# Editing a nanobody against thioredoxin from Salinibacterium hongtaonis

The target was the thiol reductase thioredoxin of Salinibacterium hongtaonis.

Target sequence: MPSVPLTASSFADVIEQNDIVALDFWNNSCAPCRVFAPIFEAASDREPNVFFGTINTEAEQELAGAFGIRSVPTVAIYREGIMVYSRPGVPSRTELRRLIATIRDLDMQSIREKLAAR

Starting nanobody, numbered sequentially along the chain: EVQLVESGGGLVQPGGSLRLSCAASGFYFIVTEESWVRQAPGKGLEWVSYIIVLLGIINYADSVKGRFTISRDNSKNTLYLQMNSLRAEDTASYYCARKGLGRRSPKVWGQGTLVTVSS

A model of the two together, with the target as the first chain:
Amino acid sequence: MPSVPLTASSFADVIEQNDIVALDFWNNSCAPCRVFAPIFEAASDREPNVFFGTINTEAEQELAGAFGIRSVPTVAIYREGIMVYSRPGVPSRTELRRLIATIRDLDMQSIREKLAAR
Amino acid sequence: EVQLVESGGGLVQPGGSLRLSCAASGFYFIVTEESWVRQAPGKGLEWVSYIIVLLGIINYADSVKGRFTISRDNSKNTLYLQMNSLRAEDTASYYCARKGLGRRSPKVWGQGTLVTVSS
């Protein structure tokens, strides 16, 4: 499934309606973002049951600010509405595949318990 | 896989300070619990502190609260323990450990760094 551009108005619904959401924060002045874009898009065609969204930090400055995005590209991943990964950089195809596999294997009950106990 | 190497231990007088480092290598980063555990001579393991950066969770053992601070530098993939107001009872080998939050994620340990608090 192709990746989907997200806006401030669509973001919350996407997070609520999808088990796993992978996000690519990018902008037009970012050369490494152009290297990452095909890697991210290939993952969107390969990975079942993961929503792939892109966020243009120049067009969605308020949304990017809420995430504290300081450099692009940044990959962030939500699972069950919880942000479980956020890192700047350009992961390889293999690294991104392994990351998504790790996200699928997370013990979300344990994570929710730790969050409730803090 | 992950390899952890501690450093920064040594001899210090009571009331002194040390900063321990734990450098991680050989992996790409995922959601993890990162911790410090210590073992005093002839004693069992004592949990000291842990951090889960992405979840905003930090915790300390009562014996070190207010004196020790755990932190992480994500750009260097390094975990720190700032130890202030050191006491003789803080003498121990200090180990860092890292555990992914996956159902089958094994815990990885460093080799330890010795802290001696002695006049």
């Amino acid at each position: 499934m192709p990746s989907v551009p997200l806006t401030a108005s669509s973001f919350a619904d996407v997070i609520e309606q999808n088990d796993i959401v992978a996000l690519d924060f990018w902008n037009n002045s970012c050369a490494p973002c152009r290297v990452f874009a095909p890697i991210f898009e290939a993952a969107s065609d390969r990975e079942p049951n993961v929503f792939f969204g892109t966020i243009n930090t120049e067009a969605e400055q308020e949304l990017a600010g809420a995430f504290g995005i300081r450099s692009v590209p940044t990959v962030a991943i939500y699972r069950e509405g919880i942000m479980v990964y956020s890192r700047p950089g350009v992961p390889s195809r293999t690294e991104l595949r392994r990351l998504i596999a790790t996200i699928r294997d997370l013990d979300m009950q344990s994570i929710r318990e730790k969050l409730a106990a803090r | 896989e992950v390899q952890l190497v501690e450093s920064g231990g040594g001899l210090v007088q009571p009331g002194g300070s040390l900063r321990l480092s734990c450098a991680a290598s050989g992996f790409y980063f995922i959601v993890t619990e990162e911790s410090w555990v210590r073992q005093a001579p002839g004693k069992g393991l004592e949990w000291v502190s842990y951090i889960i950066v992405l979840l905003g969770i930090i915790n300390y053992a009562d014996s070190v609260k207010g004196r020790f601070t755990i932190s992480r530098d994500n750009s260097k993939n390094t975990l720190y323990l700032q130890m202030n107001s050191l006491r003789a009872e803080d003498t121990a080998s200090y180990y860092c450990a890292r555990k992914g939050l996956g159902r089958r994620s094994p815990k990885v340990w460093g080799q330890g760094t010795l802290v001696t608090v002695s006049s």

Every structure here was computed, and every statement about binding is a prediction from the score of a modeled interface, not a measurement.

## The CDR2 and CDR3 loops

Let's begin with L54F, in the binder's CDR2, which scored below the starting design. Neither sequence settled into a reliable position on the target, so there were no contacts to explain why the larger, aromatic side chain fared worse. The leucine stayed.

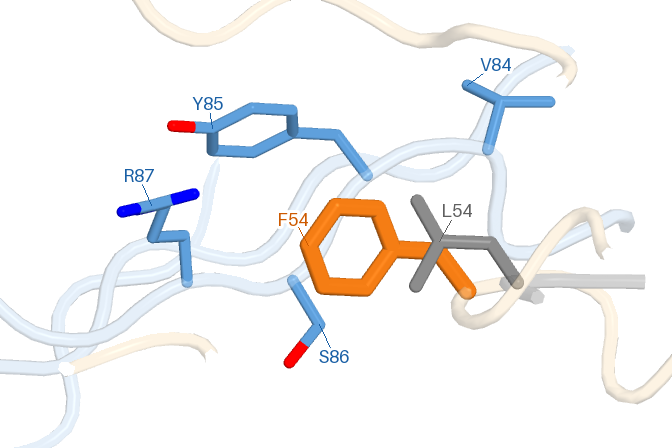
L54F near target residues V84, Y85, S86 and R87, with the old side chain gray, the new one orange and the target's residues blue. In every panel, a dashed line is a polar contact in that particular model; the description keeps to bonds found in a majority of the models.

With L101D, in CDR3, computed binding went down. This edit traded a hydrophobic side chain for a negative charge, but the binder's placement was again uncertain before and after. We were left with the starting design.

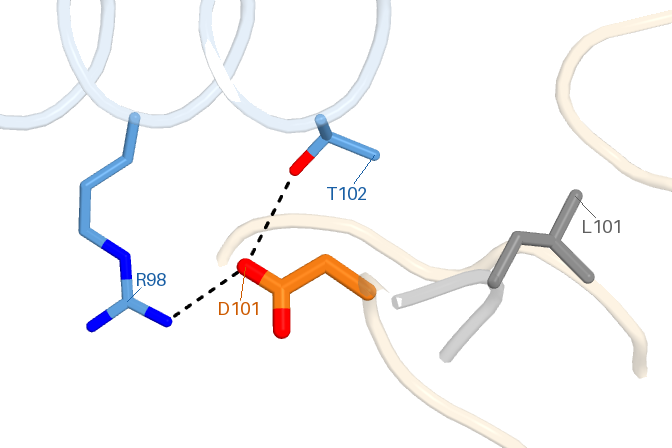
L101D with target residues R98 and T102, the old binder laid onto the new pose.

R104N, also in CDR3, scored above the start and became the best design so far. The model could now place the binder with confidence, yet the new asparagine made no lasting contact with the target. Removing a long, positive side chain may have helped indirectly, through the loop's shape or charge.

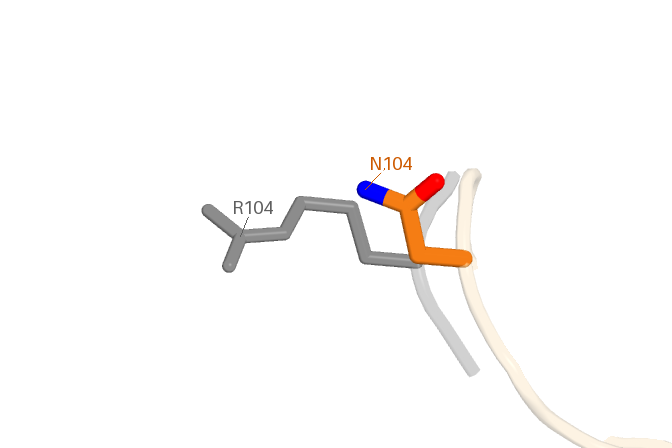
R104N, with no target residue close enough to be drawn.

The mutant V53E+G102T+K107A was superior by the score, and all three edits were carried forward. The binder's G102 had only grazed target D105, L106 and D107, whereas threonine rested against D105 and L106. Binder positions 53 and 107 had no stable contact before or after. Giving CDR3 a side chain to lay against that target loop plausibly helped, although we cannot divide the credit among the edits.

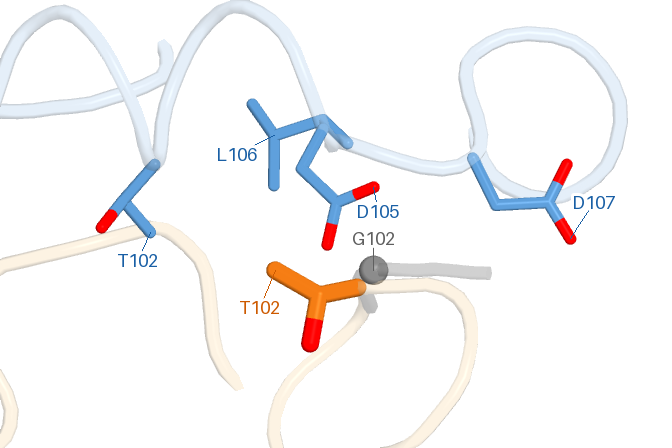
The binder's G102T edit with target residues T102, D105, L106 and D107.

## CDR2 and the target's C-terminal end

F27L+L55Q+I57V scored far below the best design so far and was dropped. The binder's L55 had lain against target I111 and L115, with a backbone hydrogen bond to R118, and its I57 against target K114, L115 and R118. The binder's F27 had no regular partner. After the edits, the complex could no longer be modeled reliably. A polar glutamine and a shorter valine may have covered this hydrophobic patch poorly, but neither was tested alone.

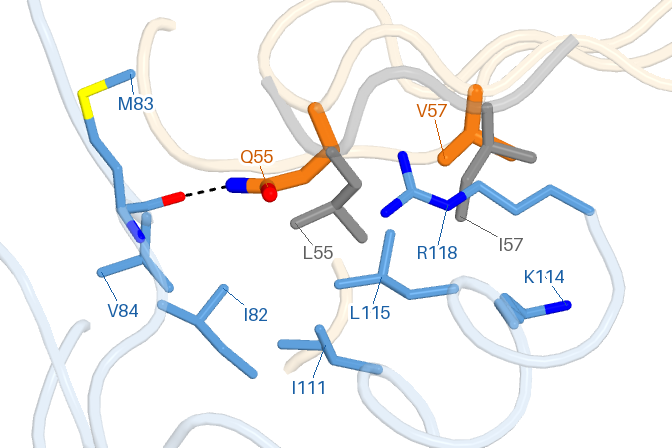
L55Q and I57V with target residues I82, M83, V84, I111, K114, L115 and R118.

Computed binding also fell sharply with F29N+I30T+L55G, which was discarded. In CDR1, F29 had leaned on target Y85 and R87, and I30 on target T102, I103 and L106, while L55 in CDR2 covered target I111 and L115. The mutant had no dependable placement. Stripping hydrophobic surface from two loops at once is a likely reason, though the share of each edit is unknown.

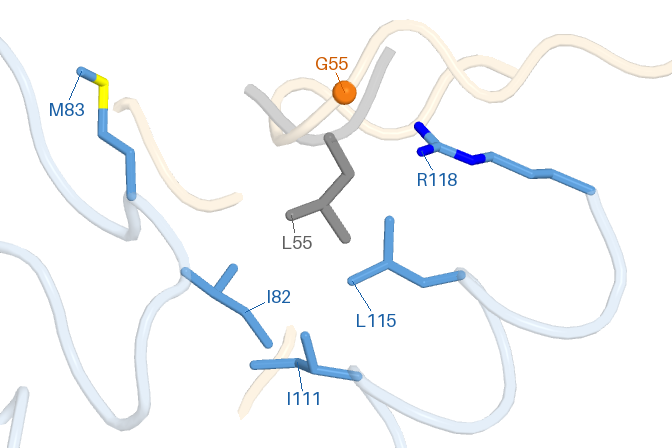
L55G with target residues I82, M83, I111, L115 and R118, the mutant laid onto the earlier design's pose.

I52Y was far inferior by the score. The binder's isoleucine had sat against target K114, whose long carbon stem can make a good partner for an aliphatic side chain. With tyrosine there, the model lost confidence in the whole arrangement. Perhaps the ring did not fit the space, and we kept I52.

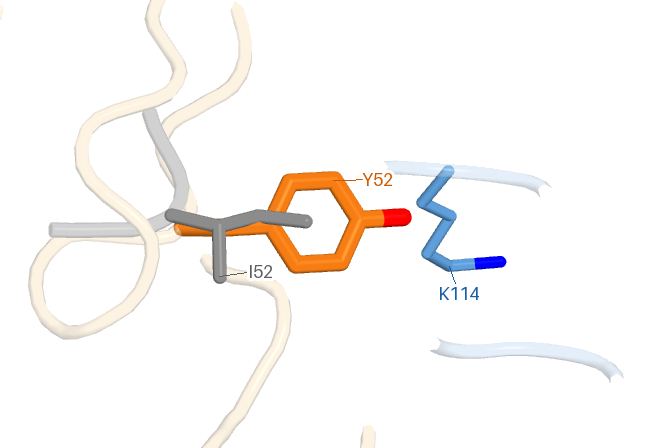
I52Y beside target residue K114.

L55Y scored below the best design so far. Locally, you might have liked it: tyrosine retained the contacts with target I111 and L115 and the backbone hydrogen bond to R118, reached target I82, and hydrogen-bonded to the backbone of target M83.

But look at the rest of the binder. F27 picked up target R98, while F29 lost target R87, V31 lost target L106 and I57 lost target K114. The binder's R72 also came near target R87, a like charge. The larger ring seems to have won its contacts by shifting the binder, so leucine remained.

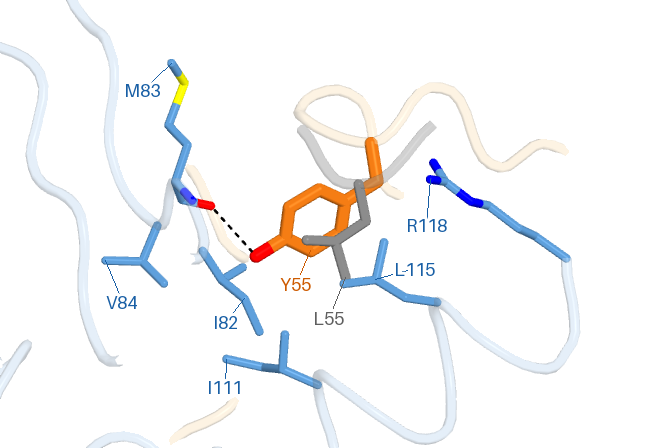
L55Y with target residues I82, M83, V84, I111, L115 and R118.

## CDR3, CDR1 and the helix around target I103

Computed binding went up with G100P, which joined the best design so far. Neither glycine nor proline at this CDR3 position held a contact with the target, so the contacts do not explain the gain. Proline restricts the backbone, and it may have steadied the loop in a useful shape.

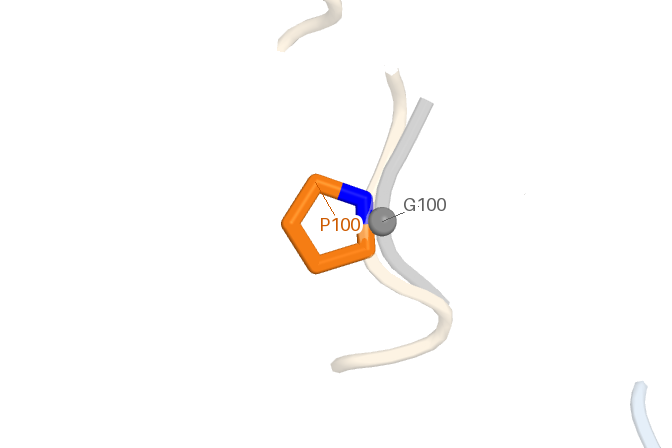
G100P, with no target residue near enough to be shown.

V31L, in CDR1, was inferior by the score and was set aside. The binder's valine had touched target V84 and L106 and shared a backbone hydrogen bond with V84. Leucine kept the side-chain contacts but lost that bond. Next door, the binder's I30 came away from target I103 and L106, and its R72 approached target R87. In this version of the loop, the longer side chain appeared to displace its neighbor.

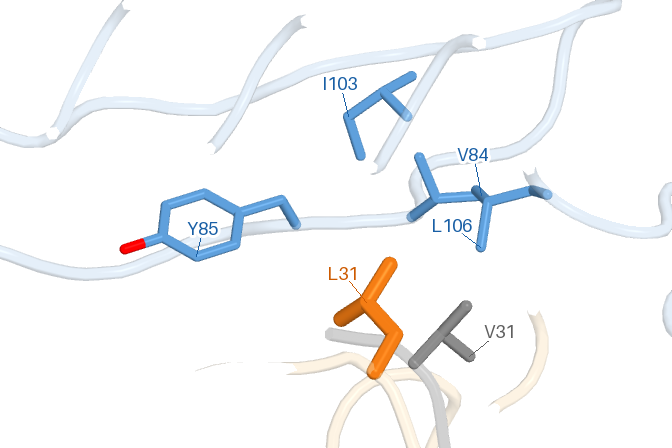
V31L with target residues V84, Y85, I103 and L106, the old binder laid onto the new pose.

I30G+V31L+T32H scored above the best design so far and took its place. Here CDR1 had rearranged. The binder's I30 had covered target T102, I103 and L106, while G30 merely brushed target R87. L31 left the site that valine had occupied by target V84 and L106, giving up the backbone hydrogen bond, and took over target T102 and I103. Binder position 32 remained without a steady partner.

Further along that target helix, the binder's F29 gained R98 and L99, and its F27 gained E95. There were costs: F29 left target R87, L54 left target V84, and L55 left target L115. So the same V31L that lost on its own was part of a gain here. My inference is that removing the side chain at 30 made room for leucine, though T32H may have contributed too.

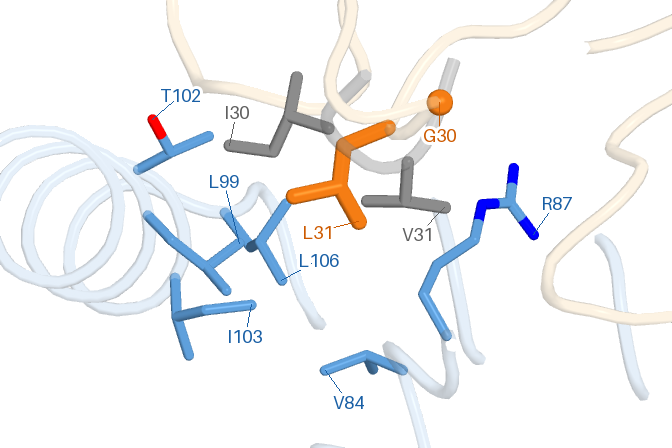
V31L and I30G with target residues V84, R87, L99, T102, I103 and L106, the old binder laid onto the new pose.

L101P sent computed binding far down, and it was not kept. The binder's L101 had lain against target I111 and formed a backbone hydrogen bond with target D107. Proline preserved the bond but met target L106 instead of I111. CDR1 shifted as well: F27 lost target E95, L31 lost target T102, and F29 moved from target R98 toward Y85, I103 and L106. Proline had been favored one position earlier, but here it replaced a side chain whose reach to I111 probably helped hold the binder in place.

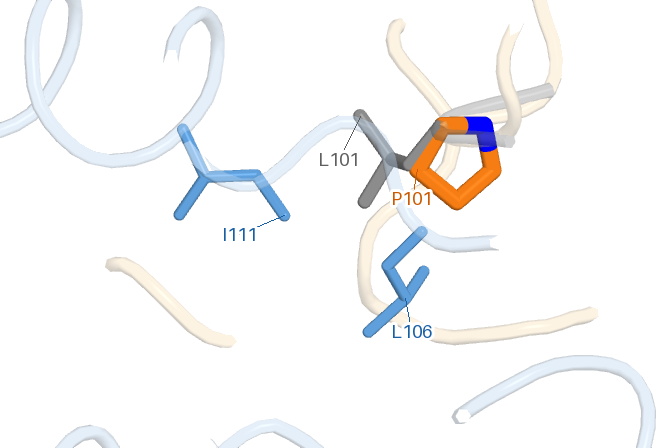
L101P with target residues L106 and I111.

## The strand at target R87 and the surrounding contacts

E53S+L54V+I57V scored below the best design so far, which stayed as it was. In that design, the binder's E53 formed a salt bridge with target R87, something it had not done when first introduced. Serine lost it. The binder's L54 had covered target Y85 and R87, but valine only skimmed M83 and V84. At binder position 57, valine kept target R118 and let go of K114 and L115.

CDR1 made up some ground, with Y28 against target R87, and F29 against target Y85 with a backbone hydrogen bond to R87. That apparently did not compensate for shortening these CDR2 side chains together.

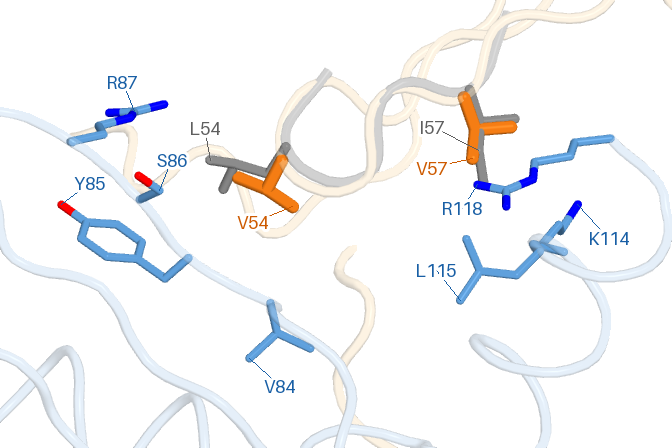
L54V and I57V with target residues V84, Y85, S86, R87, K114, L115 and R118.

G30S+L31V+R103S was inferior by a wide margin in the score and was rejected. The binder's S30 made only glancing contact with target V84 and T102, and V31 returned to target V84 and L106, leaving T102 and I103. The binder's R103 had offered a salt bridge and a backbone hydrogen bond to target D105, plus contact with D107. Serine kept only the backbone bond.

In CDR2, L54 and L55 gained target V84 and L115, but L55 lost target I111, and E53 and L54 both lost target R87, which now had the binder's R72 nearby. Any of these losses could have mattered.

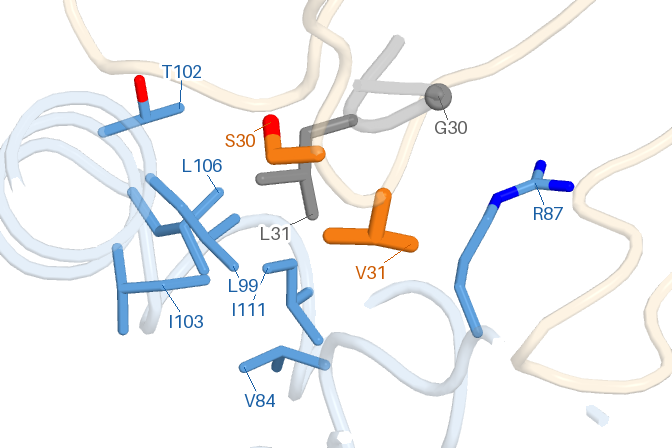
L31V and G30S with target residues V84, R87, L99, T102, I103, L106 and I111.

With L31F+L101D+R103N, computed binding dropped steeply, and the edits went no further. The model found no trustworthy placement. Consider what had been replaced: the leucine on target T102 and I103, the leucine on target I111, and the arginine paired with target D105. An aspartate at binder position 101 would plausibly suit neither the hydrophobic I111 nor the acidic D107, but this mutant cannot single it out.

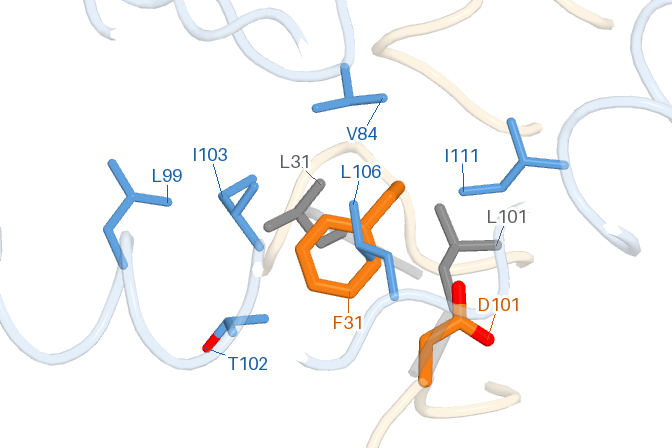
L31F and L101D with target residues V84, L99, T102, I103, L106 and I111, the mutant laid onto the earlier design's pose.

Y50K scored far below the best design so far, so tyrosine stayed. Neither residue at this CDR2 position kept a contact with the target. Yet the binder's E33 lost its salt bridge with target K114, L54 slid from target Y85 and R87 to V84, and L55 gained target K114 and L115. The added positive charge may have competed for E33, or the tyrosine may have been supporting the loops from behind.

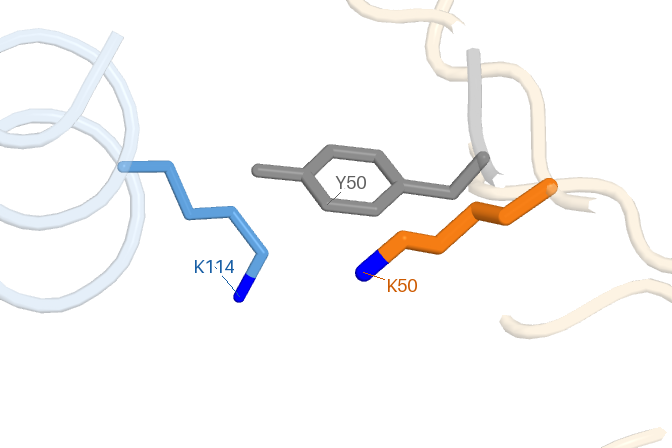
Y50K near target residue K114.

F29L+L54E+R103G was much inferior by the score and was not adopted. The binder's L29 kept target L99 and met Y85 and E95, but lost R98. E54 formed a salt bridge with target R87, yet E53 lost its own, so the bridge had simply changed hands while leucine's contact with target Y85 disappeared.

The binder's G103 retained only the backbone hydrogen bond to target D105, and L31 moved from target T102 and I103 to V84. The combined loss of packing and charge pairing probably explains the size of the fall.

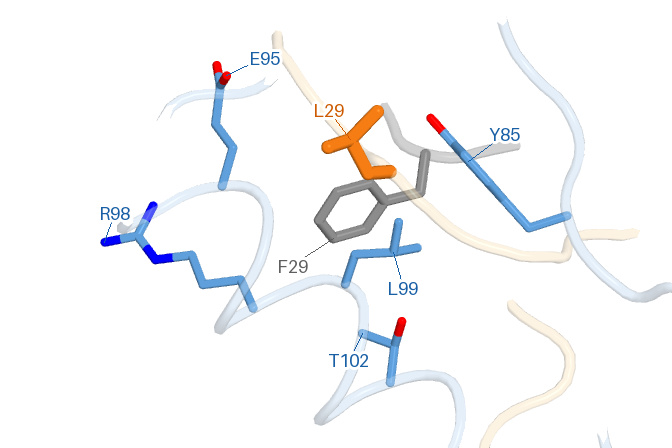
F29L with target residues Y85, E95, R98, L99 and T102.

Computed binding went down with I52Q, and isoleucine was retained. Glutamine failed to hold the contact with target K114. The binder's L54 lost target R87 and its I57 lost target L115, despite new contacts from F29, L54 and L55 to target Y85, V84 and L115, respectively. Taken with I52Y, this suggests that the position suits a compact, aliphatic side chain.

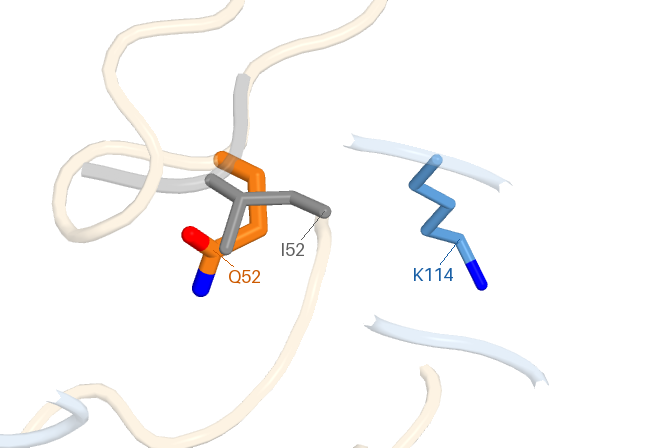
I52Q beside target residue K114.

## The whole interface

The best design overall was the one reached with I30G+V31L+T32H. It also carried R104N, V53E+G102T+K107A and G100P. It scored far above the start, and its predicted interface was confident.

Final sequence: EVQLVESGGGLVQPGGSLRLSCAASGFYFGLHEESWVRQAPGKGLEWVSYIIELLGIINYADSVKGRFTISRDNSKNTLYLQMNSLRAEDTASYYCARKPLTRNSPAVWGQGTLVTVSS

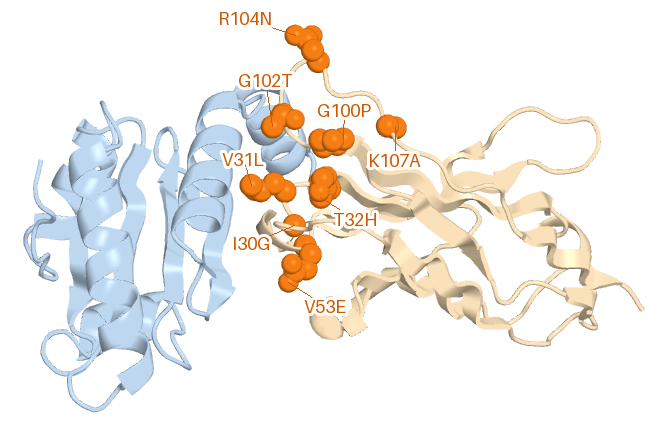
The whole final complex, with the target pale blue, the binder pale orange and the side chains that differ from the start as orange spheres.

So what did this target want? The predictions favored hydrophobic cover along its helices. The binder's F27, F29 and L31 lay across target E95, R98, L99, T102 and I103, with a glycine at binder position 30 apparently leaving room for the leucine. Toward the target's C-terminus, they favored aliphatic side chains: the binder's L55 and L101 on I111, I52 on K114, and I57 on K114, L115 and R118. On the target's strand, the binder's L54 covered Y85 and R87.

Around that packing, they favored complementary charges, with the binder's E33 facing target K114, E53 facing target R87, and R103 facing target D105. CDR3 also ran along the target's D105 to D107 loop through backbone hydrogen bonds from L101 and R103, with the binder's T102 against D105 and L106. Proline at binder position 100 and asparagine at 104 helped without steady contacts of their own.

The predictions disfavored aromatic rings at binder positions 52, 54 and 55, glutamine at 52, lysine at 50, and proline or aspartate at 101. Mutants that shortened I57 or replaced R103 also scored lower, although always alongside other edits. Above all, they favored keeping the loops seated together, since a new contact in one place often came at the cost of others across the interface.